# Mutating an antibody against a DUF2769 protein

The target is a DUF2769 domain-containing protein from a Candidatus Lokiarchaeota archaeon, or possibly one domain of it: MMKPMKNMGGMKPPADWPKAVTLKCQKCGATQAAPMHCGKPMAVRKVDGKDMLTCWMGPGCGKAEIPLHHDLPMRAA

The starting binder is an antibody Fv, with heavy- and light-chain variable domains: VH: QVQLQESGAELMKPGASVKLSCKTSGYTITNYYMEWLKQRPGHGLEWVGEILAGYRLIKYNEKFKGRATFTADTSSNMAYMQLSSLTTEDSAIYYCARTGITQEIPMDYWGQGTSVTVSS VL: DIVMTQSPSSLSVSAGEKVTLSCKSSQSLLNDDNGTNLLAWYQQKPGQAPKLLIYGASNRYSGVPDRFTGSGSGTDFTLTISSVQAEDLAVYYCQNYYIPPYTFGAGTKLELK

Modelled complex:
């Protein structure tokens, strides 16, 4: 039986987790830093089929809605 | 100038609910965590949880989950904590404090604290 | 939950003395991207809210006197006051701000002899 690779508590962040995440408005180009959580920036992942900002420890640790700017979701750059 | 001004002291009965407020000025609460803390004599400081209003991110300390509720009104720079099903163990000073969105510098400004007393 | 353990619980010293306060965490607070430890120190005087002194284990917050020095890494941290002044009489708390819940130590009470 293979054990899941990623669900061990106390594991280090994935080596390829972004060191910075910047959100950018799709219309005007305005930027803001993504929130930090558990020492890393939150990054866009699917949570129940919806794109959300997610903590590297998983959405149970932290998840956030991607903010709108000019009525469009901001995008991670 | 950044300021956090908390609501006044509350005298409560067991089983009631209380809603505490934290009025901010000198910054926009949308992109700052608002932290809530409890301090009882002899029990030190406990983190109740946090809200990041612009992202609808809310995290509760499991100890308070189901009883604590955080809300914010970004247009008025107000943050709120409601605590339900009060017991005498909830008698404490409650603080609001802010943490920047990068969490580099935690809880750099604090409210003055709100005293809640729960007695039968 | 990360347990924060402070020692001693209280300390009585003469003005001008050097003091060292210990804080230990049950897990590493090191963010290994850049060697940053997500550990803070707070000072609380009677009747006042806590005040941030040190963030990132070793960075003095704005306006904090040079006599306050934070050091340590991983699970072992120290706050040093190089020459205690009368206004330094307070309770000092360390705090995990790495992984929620953000837990505090029980505090060290600093008193003047």

Residues are numbered sequentially along each chain. Every structure and binding change described here comes from computation, not from experiment.

The site consists mostly of target loops and centres on the stretch from Pro35 to Lys40. Heavy-chain Tyr33 and Ile101 hydrogen-bond to the backbone of target Met36, while CDR-H2 covers target Pro35 and reaches Glu65. Light-chain CDR-L3 lies against target Cys38, and CDR-L1 meets Gly39 and Lys40.

## Heavy-chain I101W and T102V

Together, I101W and T102V are predicted to impair binding. In CDR-H3, Ile101 rests on target Pro35 and makes a backbone hydrogen bond with Met36, which Thr102 only grazes. The mutant cannot be placed reliably. Tryptophan may be too bulky here, but neither mutation is tested alone.

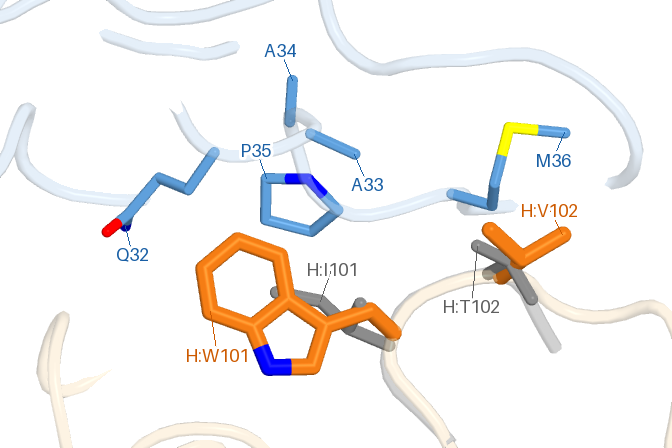
Heavy-chain I101W and T102V, overlaid on the earlier pose near target Pro35 and Met36, with old side chains gray, new ones orange and target residues blue. In every panel, a dashed line is a polar contact in that particular model; only those that persist from model to model count as bonds in the text.

## Heavy-chain E50R and light-chain Y98K

The mutant carrying heavy-chain E50R and light-chain Y98K ranks worse. Glu50 sits at the edge of target His37, and Tyr98 lies against target Cys38 and Gly39. The new binding geometry is uncertain. Both mutations bring positive charge to the centre of the site, where burying it could be costly.

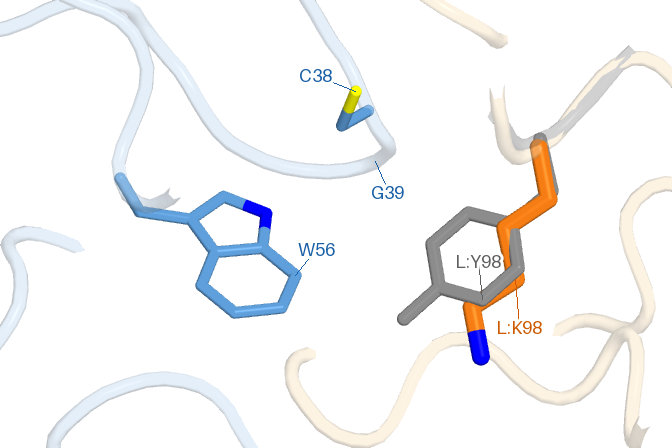
Light-chain Y98K, overlaid on the earlier pose beside target Cys38, Gly39 and Trp56.

## Light-chain D33E and Y98S

With D33E and Y98S, predicted binding is weaker. Asp33 forms a salt bridge with target Lys40, and glutamate keeps that charge on a longer arm. Serine removes the ring that covers target Cys38 and Gly39. Losing the ring seems the larger disturbance, though no dependable pose confirms this.

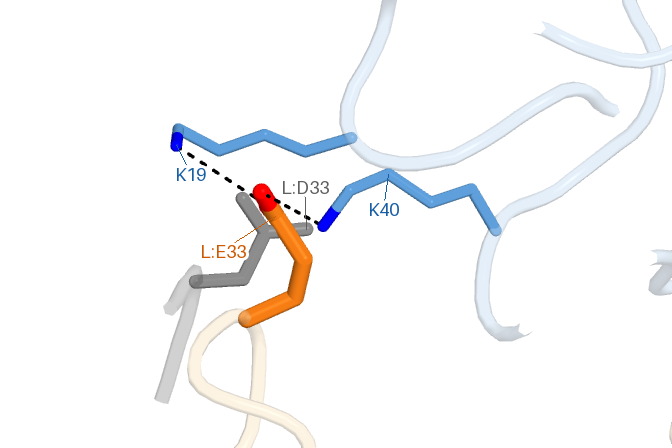
Light-chain D33E with target Lys19 and Lys40.

## Heavy-chain Y55F

Y55F leaves predicted binding about the same. In CDR-H2, Tyr55 hydrogen-bonds to target Gln32 and nestles among Pro35, Leu53, Ala64 and Pro67. Phenylalanine gives up that hydrogen bond and the Ala64 contact, but touches target Leu23 and Gln32 and keeps the backbone bond to Glu65. The hydroxyl appears dispensable. The starting design remains the best design so far.

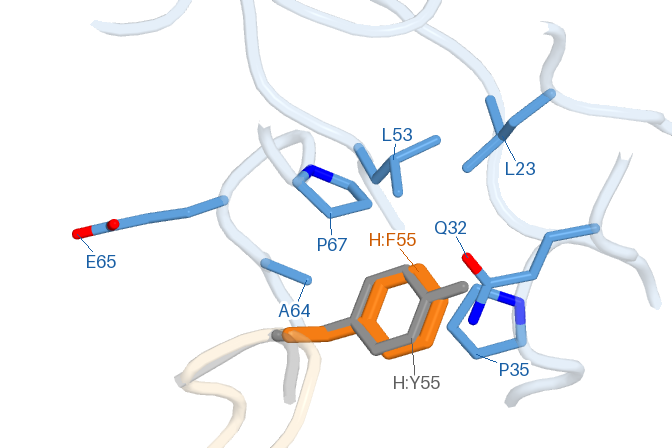
Heavy-chain Y55F among target Leu23, Gln32, Pro35, Leu53 and Pro67.

## Heavy-chain L52P

The predicted effect of L52P is negative. Leu52 makes a hydrophobic contact with target Pro35, and the mutant has no trustworthy pose. Proline has less reach and restricts the backbone, so it may distort CDR-H2 as well as lose the contact.

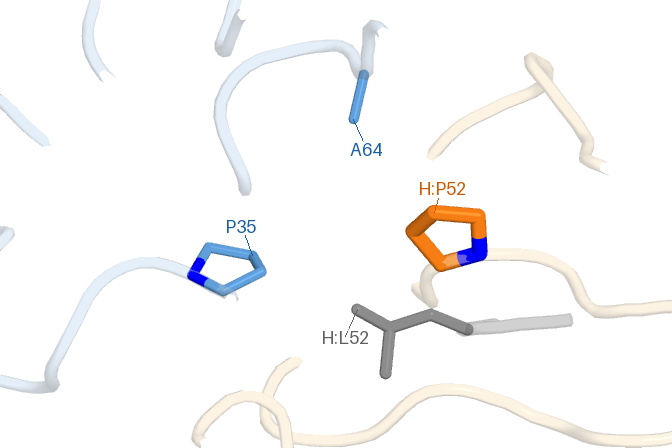
Heavy-chain L52P near target Pro35 and Ala64.

## Light-chain D32R

D32R makes the modelled interaction weaker. Asp32 only brushes target Lys40, and where the arginine would settle is unclear. Charge acts at a distance, however, so the reversal plausibly turns attraction to nearby target lysines into repulsion.

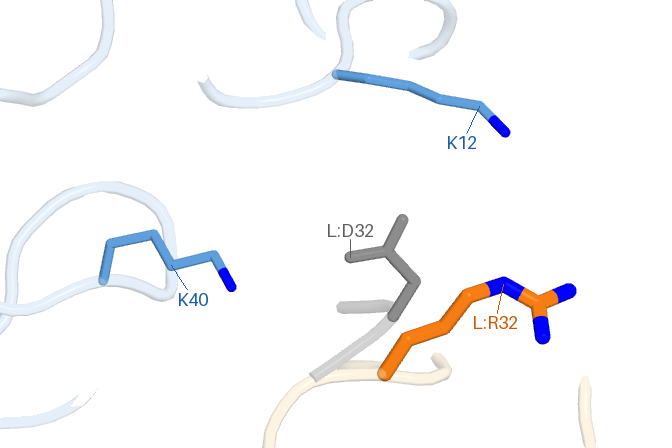
Light-chain D32R with target Lys12 and Lys40.

## Heavy-chain Q103F

The Q103F mutant ranks about level with the best design so far and is not kept. Gln103 leans on target Met36, whereas phenylalanine hardly reaches it. That contact apparently contributes little.

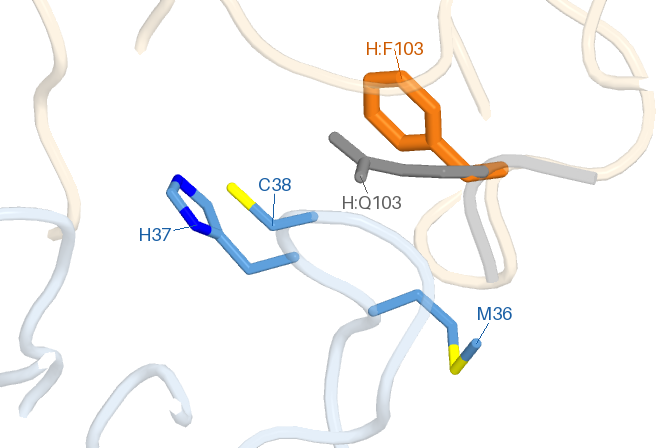
Heavy-chain Q103F beside target Met36, His37 and Cys38.

## Heavy-chain I101Y

I101Y has essentially no predicted effect and is set aside. Tyrosine retains isoleucine's contact with target Pro35 and its backbone bond to Met36, and extends over Ala33 and Ala34. There seems to be room for a ring, but the extra coverage brings no clear benefit.

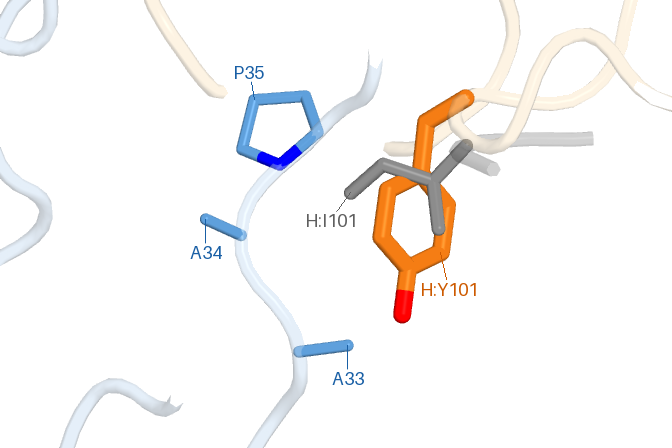
Heavy-chain I101Y along target Ala33, Ala34 and Pro35.

## Heavy-chain Y55N

Y55N is predicted to impair binding. The model cannot settle on a position for this mutant, but small, polar asparagine is unlikely to replace a ring against target Pro35, Leu53 and Pro67. Since phenylalanine is tolerated, the nonpolar ring probably matters more than side-chain hydrogen bonding.

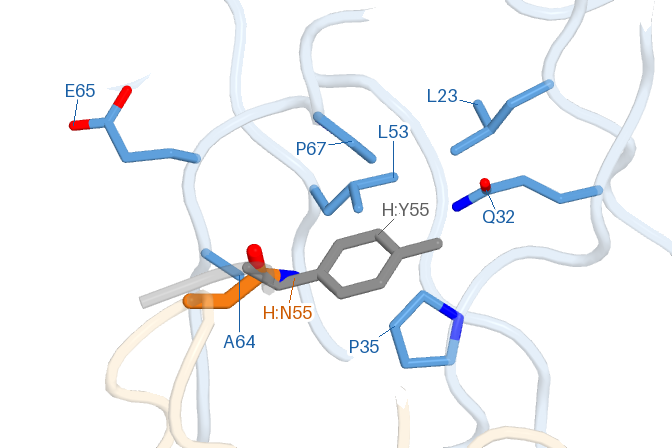
Heavy-chain Y55N amid target Gln32, Pro35, Leu53 and Pro67.

## Heavy-chain T102D

T102D is predicted to improve binding, and this mutant becomes the best design so far. Aspartate, like threonine, scarcely meets target Met36, so local contacts do not explain the gain. Elsewhere, light-chain Asp33 acquires a salt bridge with target Lys19. Added negative charge may suit this lysine-rich target, or the loops may shift slightly.

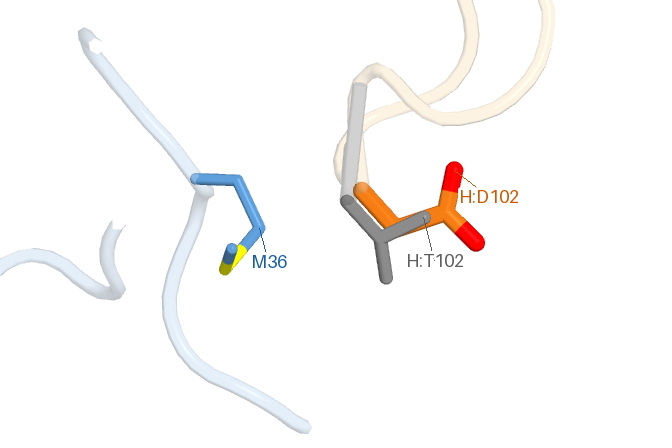
Heavy-chain T102D near target Met36.

## Light-chain N31A and Y98F

Predicted binding is stronger with N31A and Y98F, and both are carried forward alongside heavy-chain T102D. Ala31 still touches target Gly39 but loses asparagine's hydrogen bond to its backbone. Phe98 stays on target Cys38 and trades Gly39 for Trp56. Light-chain Asp33 also loses its salt bridges to target Lys19 and Lys40.

Better nonpolar packing may outweigh these losses, since exposed polar contacts compete with water and often yield little. The credit cannot be divided between the mutations.

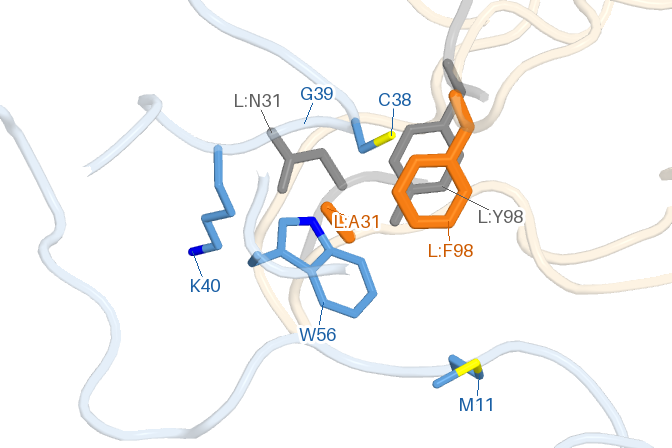
Light-chain N31A and Y98F with target Cys38, Gly39, Lys40 and Trp56.

## Heavy-chain I101R and light-chain I99T

Combining heavy-chain I101R with light-chain I99T gives a mutant that ranks worse. Arg101 preserves the contacts with target Pro35 and Met36 and adds a hydrogen bond to the Ala33 backbone. Thr99 keeps isoleucine's contact with target Cys38 but no longer reaches Met57. Either the added positive charge or the lost hydrophobic packing could be responsible.

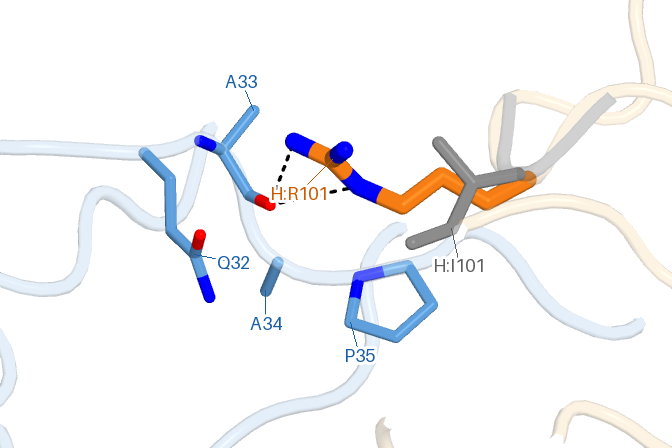
Heavy-chain I101R beside target Gln32, Ala33, Ala34 and Pro35.

## Heavy-chain L57F

With L57F the modelled interaction gets stronger, and the mutation joins the best design so far. Leu57 lies against target Met42, Lys63 and Ala64. Phenylalanine keeps these neighbours and also reaches target His37 and Gly62. The broad ring probably fills space that leucine leaves open between the target's loops.

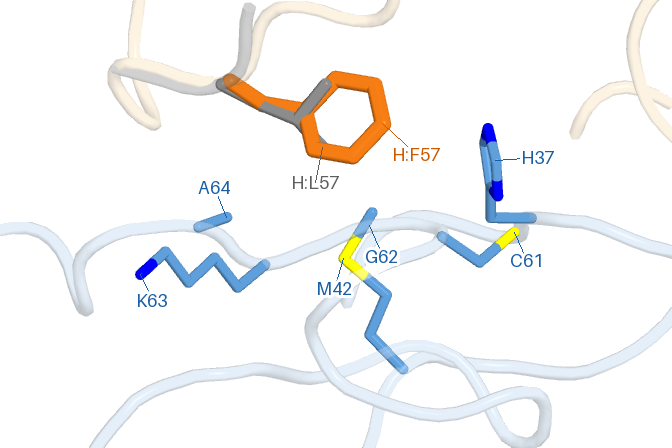
Heavy-chain L57F among target His37, Met42, Gly62, Lys63 and Ala64.

## Heavy-chain Y55F and Q103L

The predicted effect of Y55F with Q103L is neutral, so neither is kept. Phe55 again retains the main packing without the hydrogen bond to target Gln32, which now bonds to heavy-chain Asn31. Leu103 stays on target Met36 and adds His37. Meanwhile, heavy-chain Lys59 leaves target Cys61, and light-chain Pro100 leaves target Cys38. These small gains and losses may cancel.

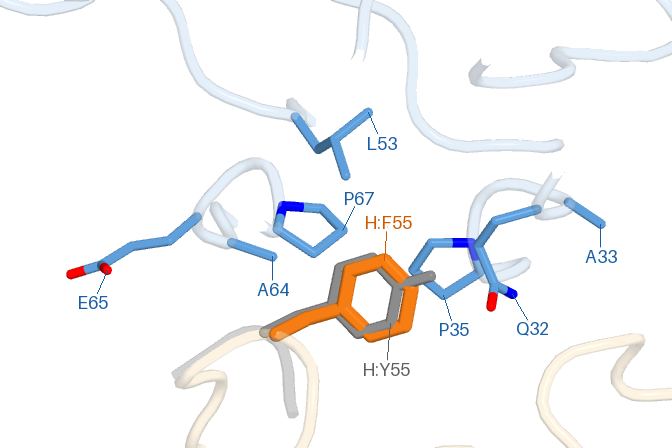
Heavy-chain Y55F with target Gln32, Pro35, Leu53 and Pro67.

## Heavy-chain Y55I and light-chain I99V

Heavy-chain Y55I with light-chain I99V makes predicted binding far weaker. Ile55 touches target Pro35, Ala64 and Pro67, but loses Leu53, the hydrogen bond to Gln32 and the backbone bond to Glu65. Heavy-chain Arg56 also stops packing against that glutamate. Val99 keeps target Met57 and adds Cys38, and heavy-chain Gln103 gains hydrogen bonds to the target's Cys38 and Gly39 backbone, without rescuing the mutant.

The losses cluster around heavy-chain position 55, suggesting that a branched aliphatic side chain cannot stand in for the ring, although I99V may contribute.

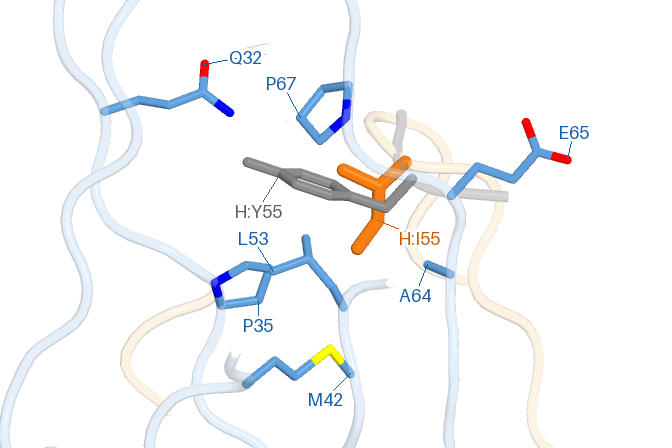
Heavy-chain Y55I with target Gln32, Pro35, Leu53, Glu65 and Pro67.

## The final design

The best design overall carries heavy-chain L57F and T102D and light-chain N31A and Y98F: VH: QVQLQESGAELMKPGASVKLSCKTSGYTITNYYMEWLKQRPGHGLEWVGEILAGYRFIKYNEKFKGRATFTADTSSNMAYMQLSSLTTEDSAIYYCARTGIDQEIPMDYWGQGTSVTVSS VL: DIVMTQSPSSLSVSAGEKVTLSCKSSQSLLADDNGTNLLAWYQQKPGQAPKLLIYGASNRYSGVPDRFTGSGSGTDFTLTISSVQAEDLAVYYCQNYFIPPYTFGAGTKLELK

It ranks far better than the start, and its predicted interface is moderately confident.

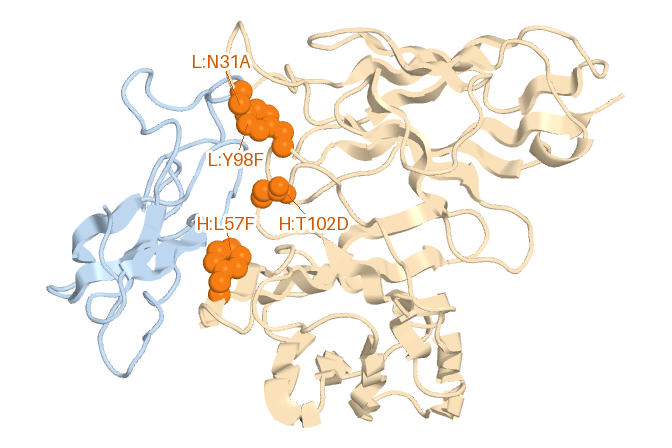
The final complex, with the target pale blue, the binder pale orange and side chains that differ from the start as orange spheres.

## What this target wants from a binder

The predictions favor aromatic rings at key nonpolar patches. Heavy-chain position 55 suits tyrosine or phenylalanine against target Pro35, Leu53 and Pro67. Heavy-chain position 57 prefers phenylalanine to leucine near target His37 and Met42. Light-chain Phe98, gained together with Ala31, covers target Cys38, Gly39 and Trp56.

Around these rings, the final model retains hydrogen bonds from heavy-chain Tyr33 and Ile101 to the target's Met36 backbone, heavy-chain Leu52 on target Pro35, and light-chain Ile99 on target Met57. Heavy-chain position 101 also accepts tyrosine, and position 103 tolerates phenylalanine or leucine.

Acidic residues appear welcome. Aspartate is favored at heavy-chain position 102, and light-chain Asp32 and Asp33 end up paired with target Lys40 and Lys12, respectively. Heavy-chain Glu50 hydrogen-bonds to target His37. Positive charge has a place at heavy-chain Arg56, which pairs with target Glu65.

The predictions argue against proline at heavy-chain position 52, removing the ring at heavy-chain position 55, and arginine at light-chain position 32. Evidence from paired mutations also discourages, less firmly, losing the light-chain ring at position 98 or placing arginine at heavy-chain positions 50 and 101.